The target is a SpoOB alpha-helical domain-containing protein from Planococcus, possibly represented here by a single domain, and the binder is a nanobody.

Target sequence: MDDRLTVAQSLRHARHDFLNELQMIKLNLDLGRTDRAQALIRTYAEAAMHQSRLSALSMPETEEWLLTAGWRFPELRLVMSCEAKRAPRELDAVLCSWLEAFAENAKEAFSDAWPYPVELHIMEADGRFSLELSGPGDWSSLILDSSQLAIGKACGSDRSKVEIHAQMEG

Starting nanobody: QVQLVESGGGLVQAEGSLRLSCLVSGDYSHAIQMGWYRQAPGKQREFVARISDGGSTNYADSVRGRFTISKDNSKKTLYLQMGSLQPEDTAVYYCRLIPRYSYWGQGTQVTVSS

The predicted pose of the binder on its target:
């Protein structure tokens, strides 16, 4: 079974999402909720800006995964932000594999809490790249270690996070 | 291309043991997780066991303590040691690998008679 979305499938999903966003803005304008409509516009614009920053990292496998994850894994409500300006491009394939394993494990582990919120932050400072996932609950039962990635975990009873990090040269 | 070939299934009496093998071929250098799933007649495919490339393992509650997943990287083989088998363990067992998208084997039948 091929889980990869075709170009046509992805474009149909994107159009559907765009139309839903327009409908939410219009609904709030029709109800006289101008401040709410403005907040929605700002939220949608910020999401698009983070996607543009992601594209600039030159990690095409990870980029495709993150752009399509909401459609492939509707059980996860994944919200992505990107503040990094560069990334360890040699890790693209293994990072994509790790994200796929995370989504599959989370889908199985949190099936009674769908849609399950996950925040994903991509950051870079002082040559240190990091990709951090966080969400409610205790992730200690998830097996997401890898011999190919540097990974830190902080699992609490109410909230957990996992950070993949790499030191970049130059 | 990655290919997965399961073997080691068969008919076994209740309380018996079997060892399943999954031979992996092709390029899977960036894969970070492997596992076993099973599908009984008329049921959905369910998780059995998984192992990371770092060696961490997890099991479904129904098999914990009875089944052991392991791998041998030099032989490119994933194993499932099944002990204390019961009739409800009867299923087709599938090997799975996650390099970027999931790859699945063809399956091997395990039948446990009472």
């Amino acid at each position: 079974m091929d889980d990869r979305l075709t170009v046509a499938q992805s474009l149909r999903h994107a159009r559907h999402d765009f139309l839903n966003e327009l409908q939410m803005i219009k609904l709030n304008l029709d109800l006289g909720r101008t401040d709410r409509a403005q907040a929605l516009i700002r939220t949608y614009a910020e999401a698009a800006m983070h996607q543009s920053r992601l594209s600039a990292l030159s990690m095409p496998e990870t980029e495709e995964w993150l752009l399509t994850a909401g459609w492939r894994f509707p059980e996860l409500r994944l919200v992505m932000s990107c503040e990094a300006k560069r990334a360890p491009r040699e890790l693209d394939a293994v990072l994509c594999s790790w994200l796929e394993a995370f989504a599959e494990n989370a889908k199985e582990a949190f099936s009674d809490a769908w849609p399950y919120p996950v925040e994903l932050h991509i950051m870079e400072a002082d040559g240190r790249f990091s990709l951090e996932l966080s969400g409610p609950g205790d992730w200690s039962s998830l097996i997401l270690d890898s011999s190919q990635l540097a990974i830190g975990k902080a699992c609490g009873s109410d909230r957990s996070k996992v950070e993949i990090h790499a030191q970049m040269e130059g | 291309q990655v290919q997965l070939v399961e073997s080691g299934g068969g008919l076994v009496q209740a309380e018996g043991s079997l060892r399943l093998s999954c031979l992996v071929s092709g390029d899977y250098s960036h894969a970070i997780q492997m596992g076993w799933y099973r599908q009984a007649p008329g049921k959905q495919r369910e998780f059995v066991a998984r192992i990371s490339d770092g060696g961490s393992t997890n099991y479904a509650d129904s098999v914990r303590g009875r089944f052991t997943i392991s791998k041998d990287n030099s032989k490119k083989t994933l194993y499932l040691q099944m002990g204390s088998l019961q009739p409800e363990d009867t299923a087709v067992y599938y090997c799975r690998l996650i390099p970027r998208y999931s790859y699945w084997g063809q399956g091997t039948q395990v039948t446990v008679s009472s």

The target's site combines helical surface, including Glu61, Glu64 and residues from Ala93 to Glu108, with loops at the N-terminus and from Ser141 to Gln148. Numbering is sequential along each chain and follows no antibody scheme. All structures and binding effects are model predictions, so experiments might show otherwise. Each step makes substitutions in the template, the best nanobody so far.

For Gly54Val+Arg96Met, the predicted verdict on binding is strongly unfavorable. In the template, CDR2 Gly54 only grazes the target's Asp145 and Ser147, while CDR3 Arg96 forms a salt bridge with the target's Glu104. Methionine cannot pair charges, and valine may strain the loop, but the variant has no reliable placement and the two effects cannot be separated.

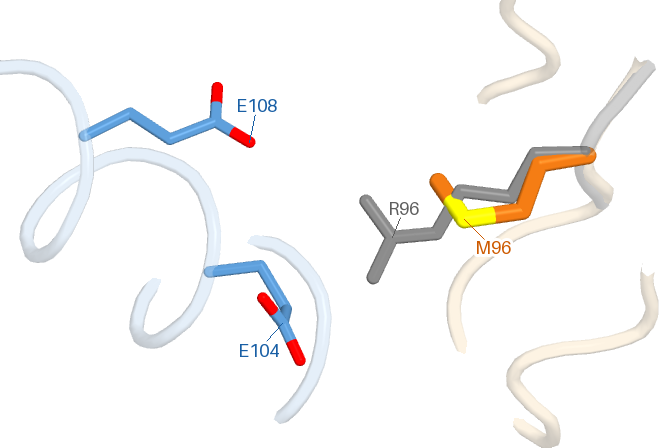
Arg96Met, overlaid on the template's pose, with the old side chain gray, the new one orange and the target's Glu104 and Glu108 blue. The close-ups each come from a single predicted structure, whose polar contacts are dashed; the discussion ignores those that don't recur across predictions.

Modelling Ile98Met suggests poorer binding. Ile98 of CDR3 rests on the target's Glu100 and Ala101, whereas methionine reaches Ala101 and Glu104. The compact, branched isoleucine probably fits this helical surface better than a flexible chain.

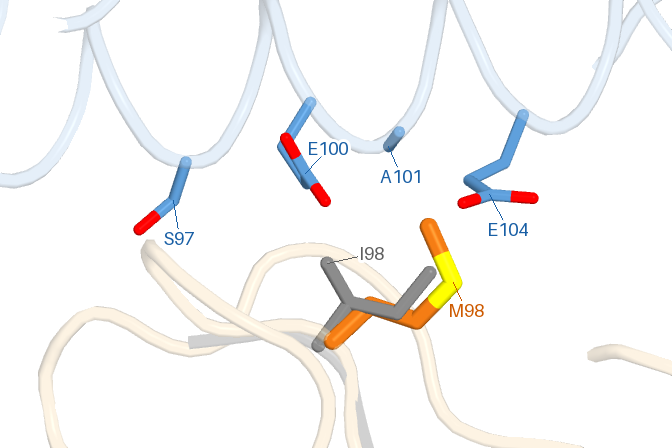
Ile98Met beside target residues Ser97, Glu100, Ala101 and Glu104.

With Asp53Ser, predicted binding worsens sharply. Asp53 of CDR2 hydrogen-bonds to the target's Ser146 and Gln148 and to the backbone of Ser147. Serine keeps only that last interaction, and backbone bonds to the target's Ser97 rearrange. The shorter, neutral side chain seems unable to replace a carboxylate that accepts bonds from across the loop.

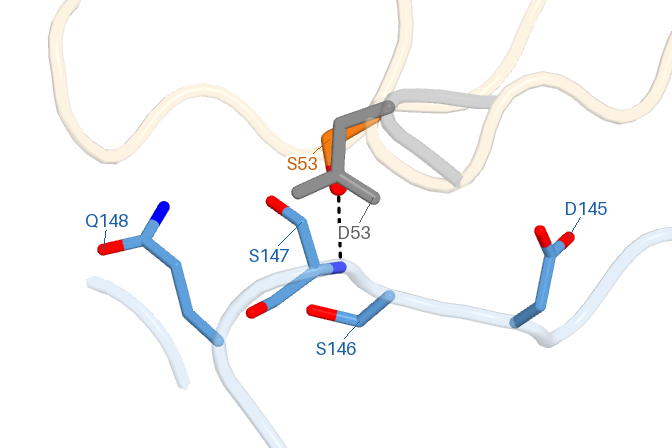
Asp53Ser at the target loop from Asp145 to Gln148.

Introducing Ile32Trp+Tyr101Gln greatly lowers the expected affinity. In the template, CDR1 Ile32 nestles against the target's Ser97, Trp98 and Ala101, while CDR3 Tyr101 lies on its Asp3, Arg4 and Arg72 and hydrogen-bonds to its Glu64. Tryptophan may be too bulky, and glutamine lacks a broad ring, but no dependable pose emerges to test either explanation.

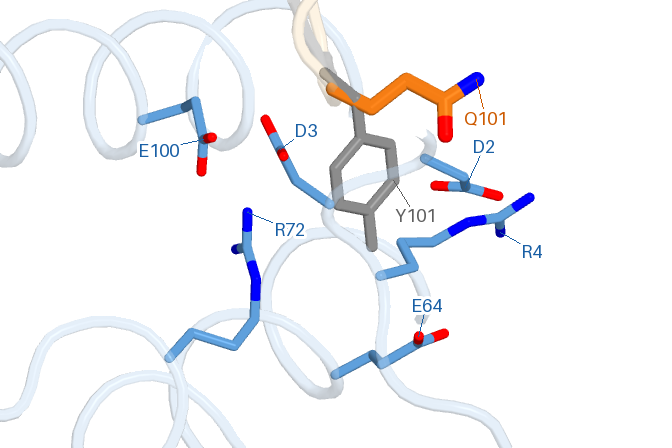
Tyr101Gln among target residues Asp3, Arg4, Glu64 and Arg72.

The computed effect of Ile32Thr+Arg96Pro is highly unfavorable. Threonine brings a hydroxyl to the largely nonpolar contact beside the target's Trp98. Proline removes the charge that pairs with the target's Glu104 and may distort the strand entering CDR3. Either could contribute, and the binding geometry is again uncertain.

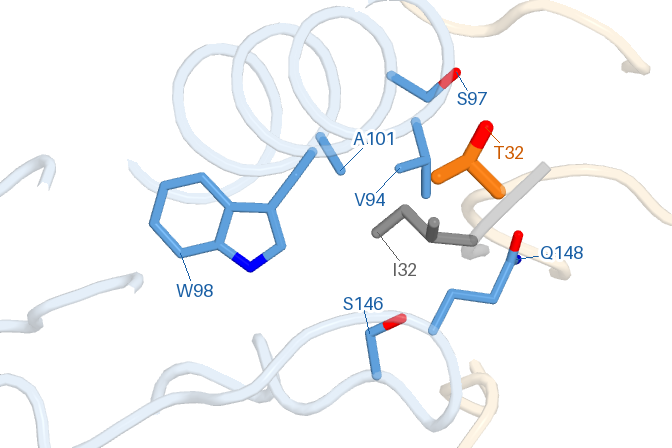
Ile32Thr, overlaid on the template's pose, near the target's Ser97, Trp98 and Ala101.

For Pro99Tyr, the predicted verdict is favorable, and this variant becomes the template. The backbone of CDR3 Pro99 hydrogen-bonds to the target's Ser97; tyrosine only brushes that residue, and the binder's Arg100 supplies a backbone bond instead. Arg100 also escapes the like charge of the target's Arg4, while giving up its salt bridge with Glu64. The benefit may come from the loop resettling once proline's constraint is lifted.

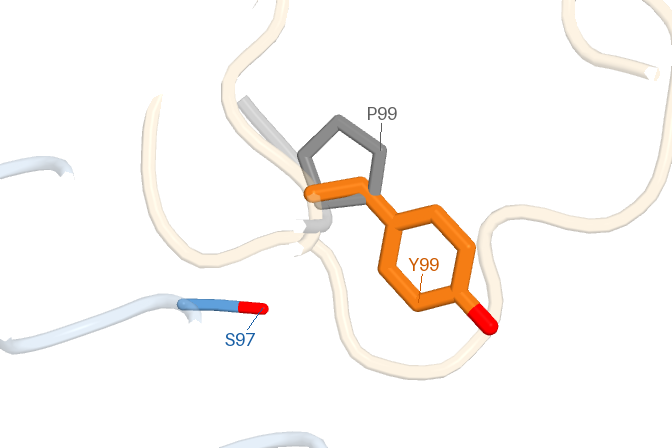
Pro99Tyr next to the target's Ser97.

Modelling Tyr99Leu suggests essentially unchanged binding. Leucine regains this position's backbone bond to the target's Ser97, while the binder's Tyr101 loses its bond to the target's Glu64. An aromatic ring appears unnecessary here, although the template retains tyrosine.

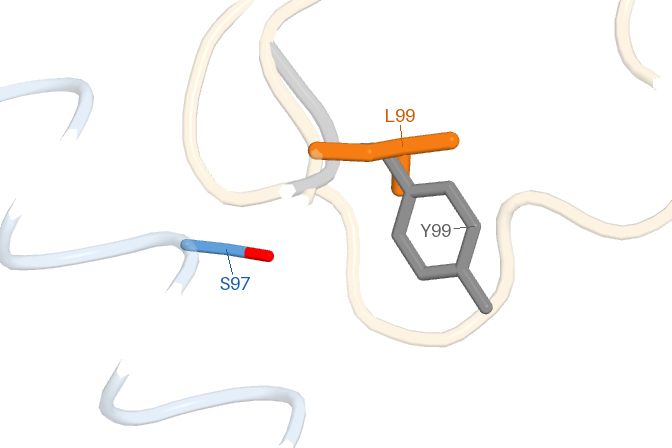
Tyr99Leu next to the target's Ser97.

With Asn58Glu+Tyr99Pro, predicted binding worsens. Glutamate at CDR2 position 58 leans on the target's Ile143, as asparagine does. Proline restores the original arrangement, with the binder's Arg100 bridging to the target's Glu64 but close to its Arg4. Reversing the earlier gain could account for the decline, so the effect of glutamate remains unknown.

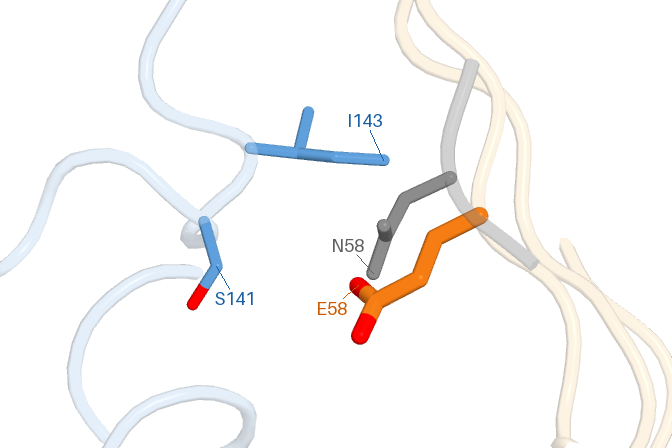
Asn58Glu near the target's Ser141 and Ile143.

Introducing Asp53Ser, now alongside Tyr99, lowers the expected affinity. Serine again keeps a bond to the backbone of the target's Ser147 but loses Ser146 and Gln148, and the binder's Ala31 also lets go of Gln148. A loss on both templates supports a specific role for aspartate at this loop.

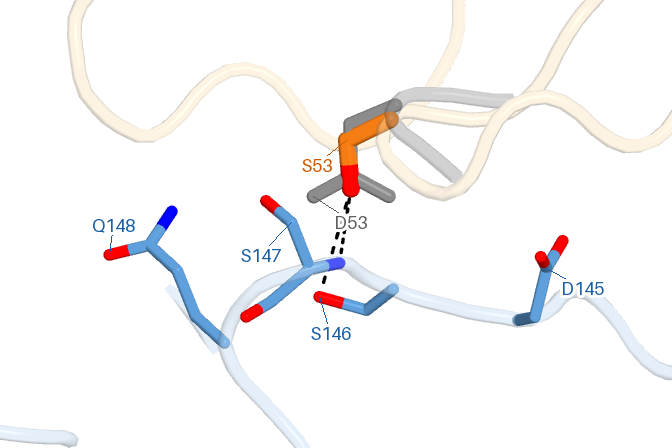
Asp53Ser facing the target's Ser146, Ser147 and Gln148.

The computed effect of Arg100Lys+Ser102Thr is favorable, and both CDR3 substitutions enter the template. Lysine preserves arginine's salt bridge with the target's Glu61, its packing on Cys96 and its backbone bond to Ser97, and adds contact with Ala93. Where serine hardly engages the target, threonine hydrogen-bonds to its Glu100 through both backbone and side chain. The binder's Ile98 extends to the target's Glu104, although His30 and Ala31 of CDR1 lose contacts. Closer seating of CDR3 plausibly explains the gain, which cannot be assigned to either substitution alone.

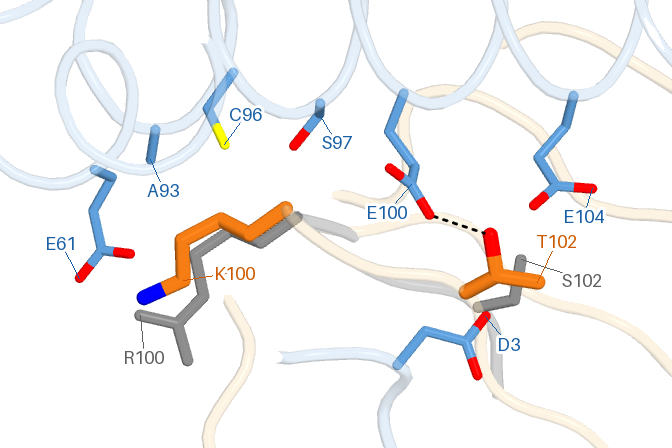
Arg100Lys+Ser102Thr with target residues including Glu61, Ala93, Cys96 and Glu100.

For Tyr99Phe, the predicted verdict is neutral. In the current template Tyr99 rests on the target's Ala93, whereas phenylalanine merely skims Ser97. Neither that packing nor the hydroxyl seems to matter much, and tyrosine stays.

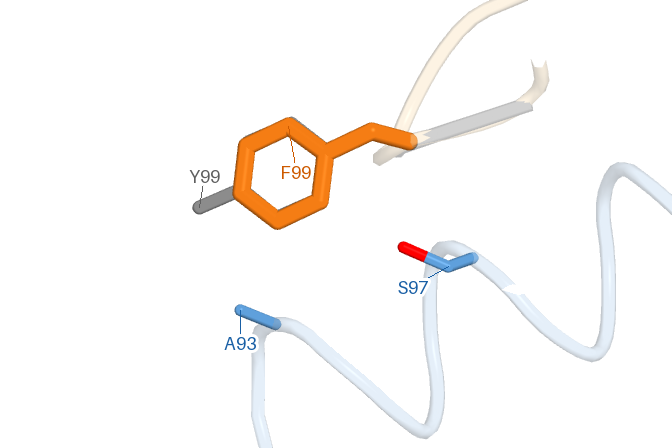
Tyr99Phe near the target's Ala93 and Ser97.

Modelling Ser52Ala suggests about the same binding, so it is not adopted. Ser52 of CDR2 touches the target's Leu144 and hydrogen-bonds to Asp145. Alanine can only rest against Asp145, but the backbones of the binder's Gly55 and Ser56 now bond to that residue, and Asp53 adds a bond to the target's Ser147. These may offset the missing hydroxyl.

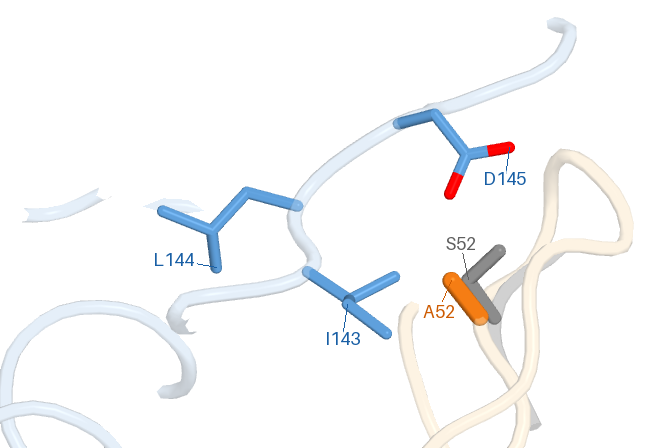
Ser52Ala beside the target's Ile143, Leu144 and Asp145.

With Ser52Gly, predicted binding holds, and the template is unchanged. Glycine has little contact with the target's Leu144 and Asp145, but the binder's Gln33 moves against Leu144, and both Gln33 and Arg50 bond to the target's Asn105. Neighbors again appear to compensate.

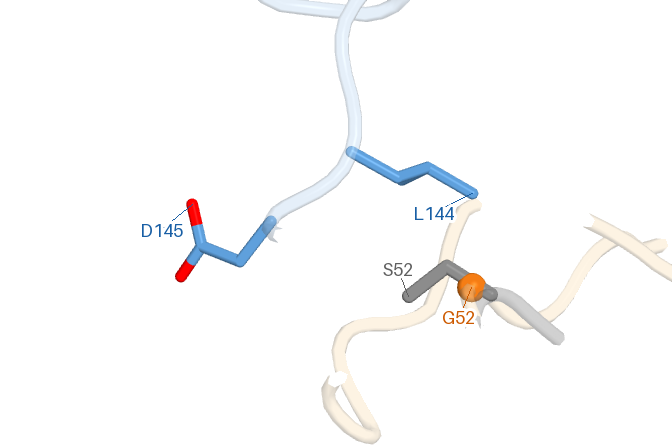
Ser52Gly beside the target's Leu144 and Asp145.

Introducing Arg50Glu+Tyr99Leu greatly lowers the expected affinity. Arg50 of CDR2 forms a salt bridge with the target's Glu108, whereas glutamate only grazes Leu144, and the bridge from the binder's Arg96 to the target's Glu104 also disappears. Leucine trades contact with the target's Ala93 for a backbone bond to Ser97. Since Tyr99Leu is neutral on the previous template, reversing a charge beside acidic residues is the likelier cause.

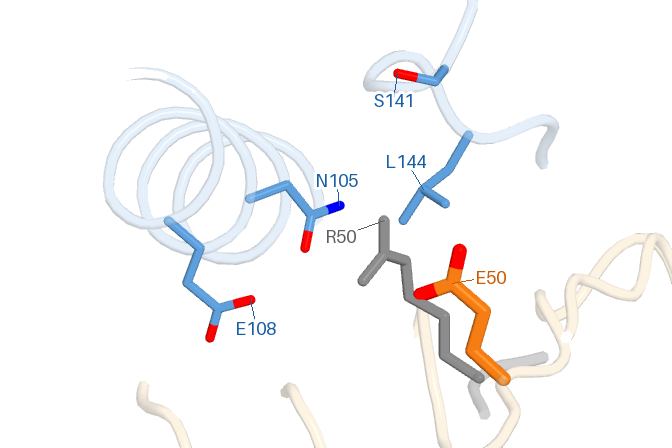
Arg50Glu near the target's Asn105, Glu108 and Leu144.

The computed effect of Ile32Leu+Ile98Leu is strongly unfavorable. Leu32 retains isoleucine's contacts with the target's Ser97, Trp98 and Leu144, while Leu98 keeps Ala101 but loses Glu100 and Glu104. Leucine is equally large but branches farther from the backbone, so shape is the probable issue. The contacts point toward position 98, though neither substitution is tested alone.

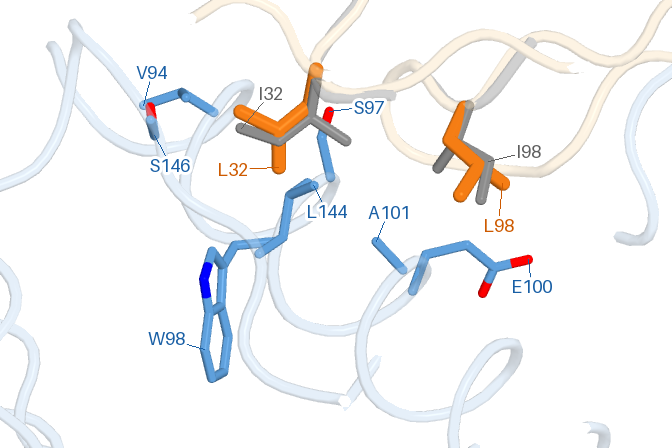
Ile32Leu+Ile98Leu against target residues including Ser97, Trp98, Glu100 and Ala101.

The best design overall carries Pro99Tyr+Arg100Lys+Ser102Thr. It is predicted to bind better than the starting nanobody, with a confidently modelled interface.

Final nanobody: QVQLVESGGGLVQAEGSLRLSCLVSGDYSHAIQMGWYRQAPGKQREFVARISDGGSTNYADSVRGRFTISKDNSKKTLYLQMGSLQPEDTAVYYCRLIYKYTYWGQGTQVTVSS

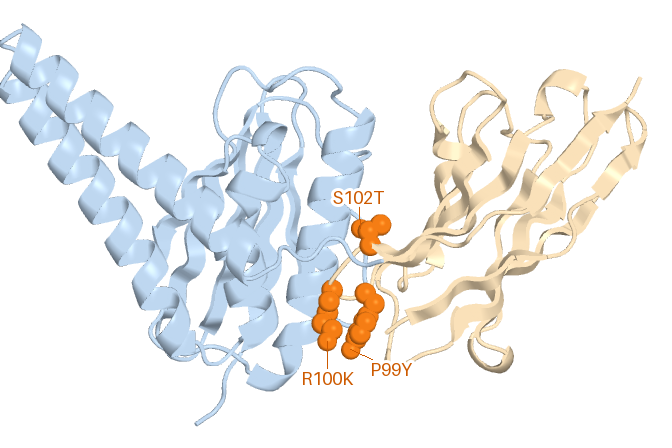
The final complex, with the target pale blue, the binder pale orange and the side chains that differ from the start as orange spheres.

Against this target, the predictions favor positive binder side chains facing the acidic helices: Arg50 and Arg96 toward the target's Glu108 and Glu104, and Lys100 toward its Glu61. They favor isoleucine at binder positions 32 and 98 for packing around the target's Trp98 and Ala101, and aspartate at 53 for hydrogen bonding to its Ser146–Gln148 loop. The binder's Tyr101 covers the target's N-terminus and Arg72, and Thr102 bonds to the target's Glu100. Position 99 accepts tyrosine, phenylalanine or leucine, and position 52 accepts serine, alanine or glycine. The predictions disfavor proline at 99, serine at 53 and methionine at 98. Removing the positive charge at 50 or 96, or replacing Ile32 or Tyr101, also looks best avoided, although that evidence comes only from paired substitutions.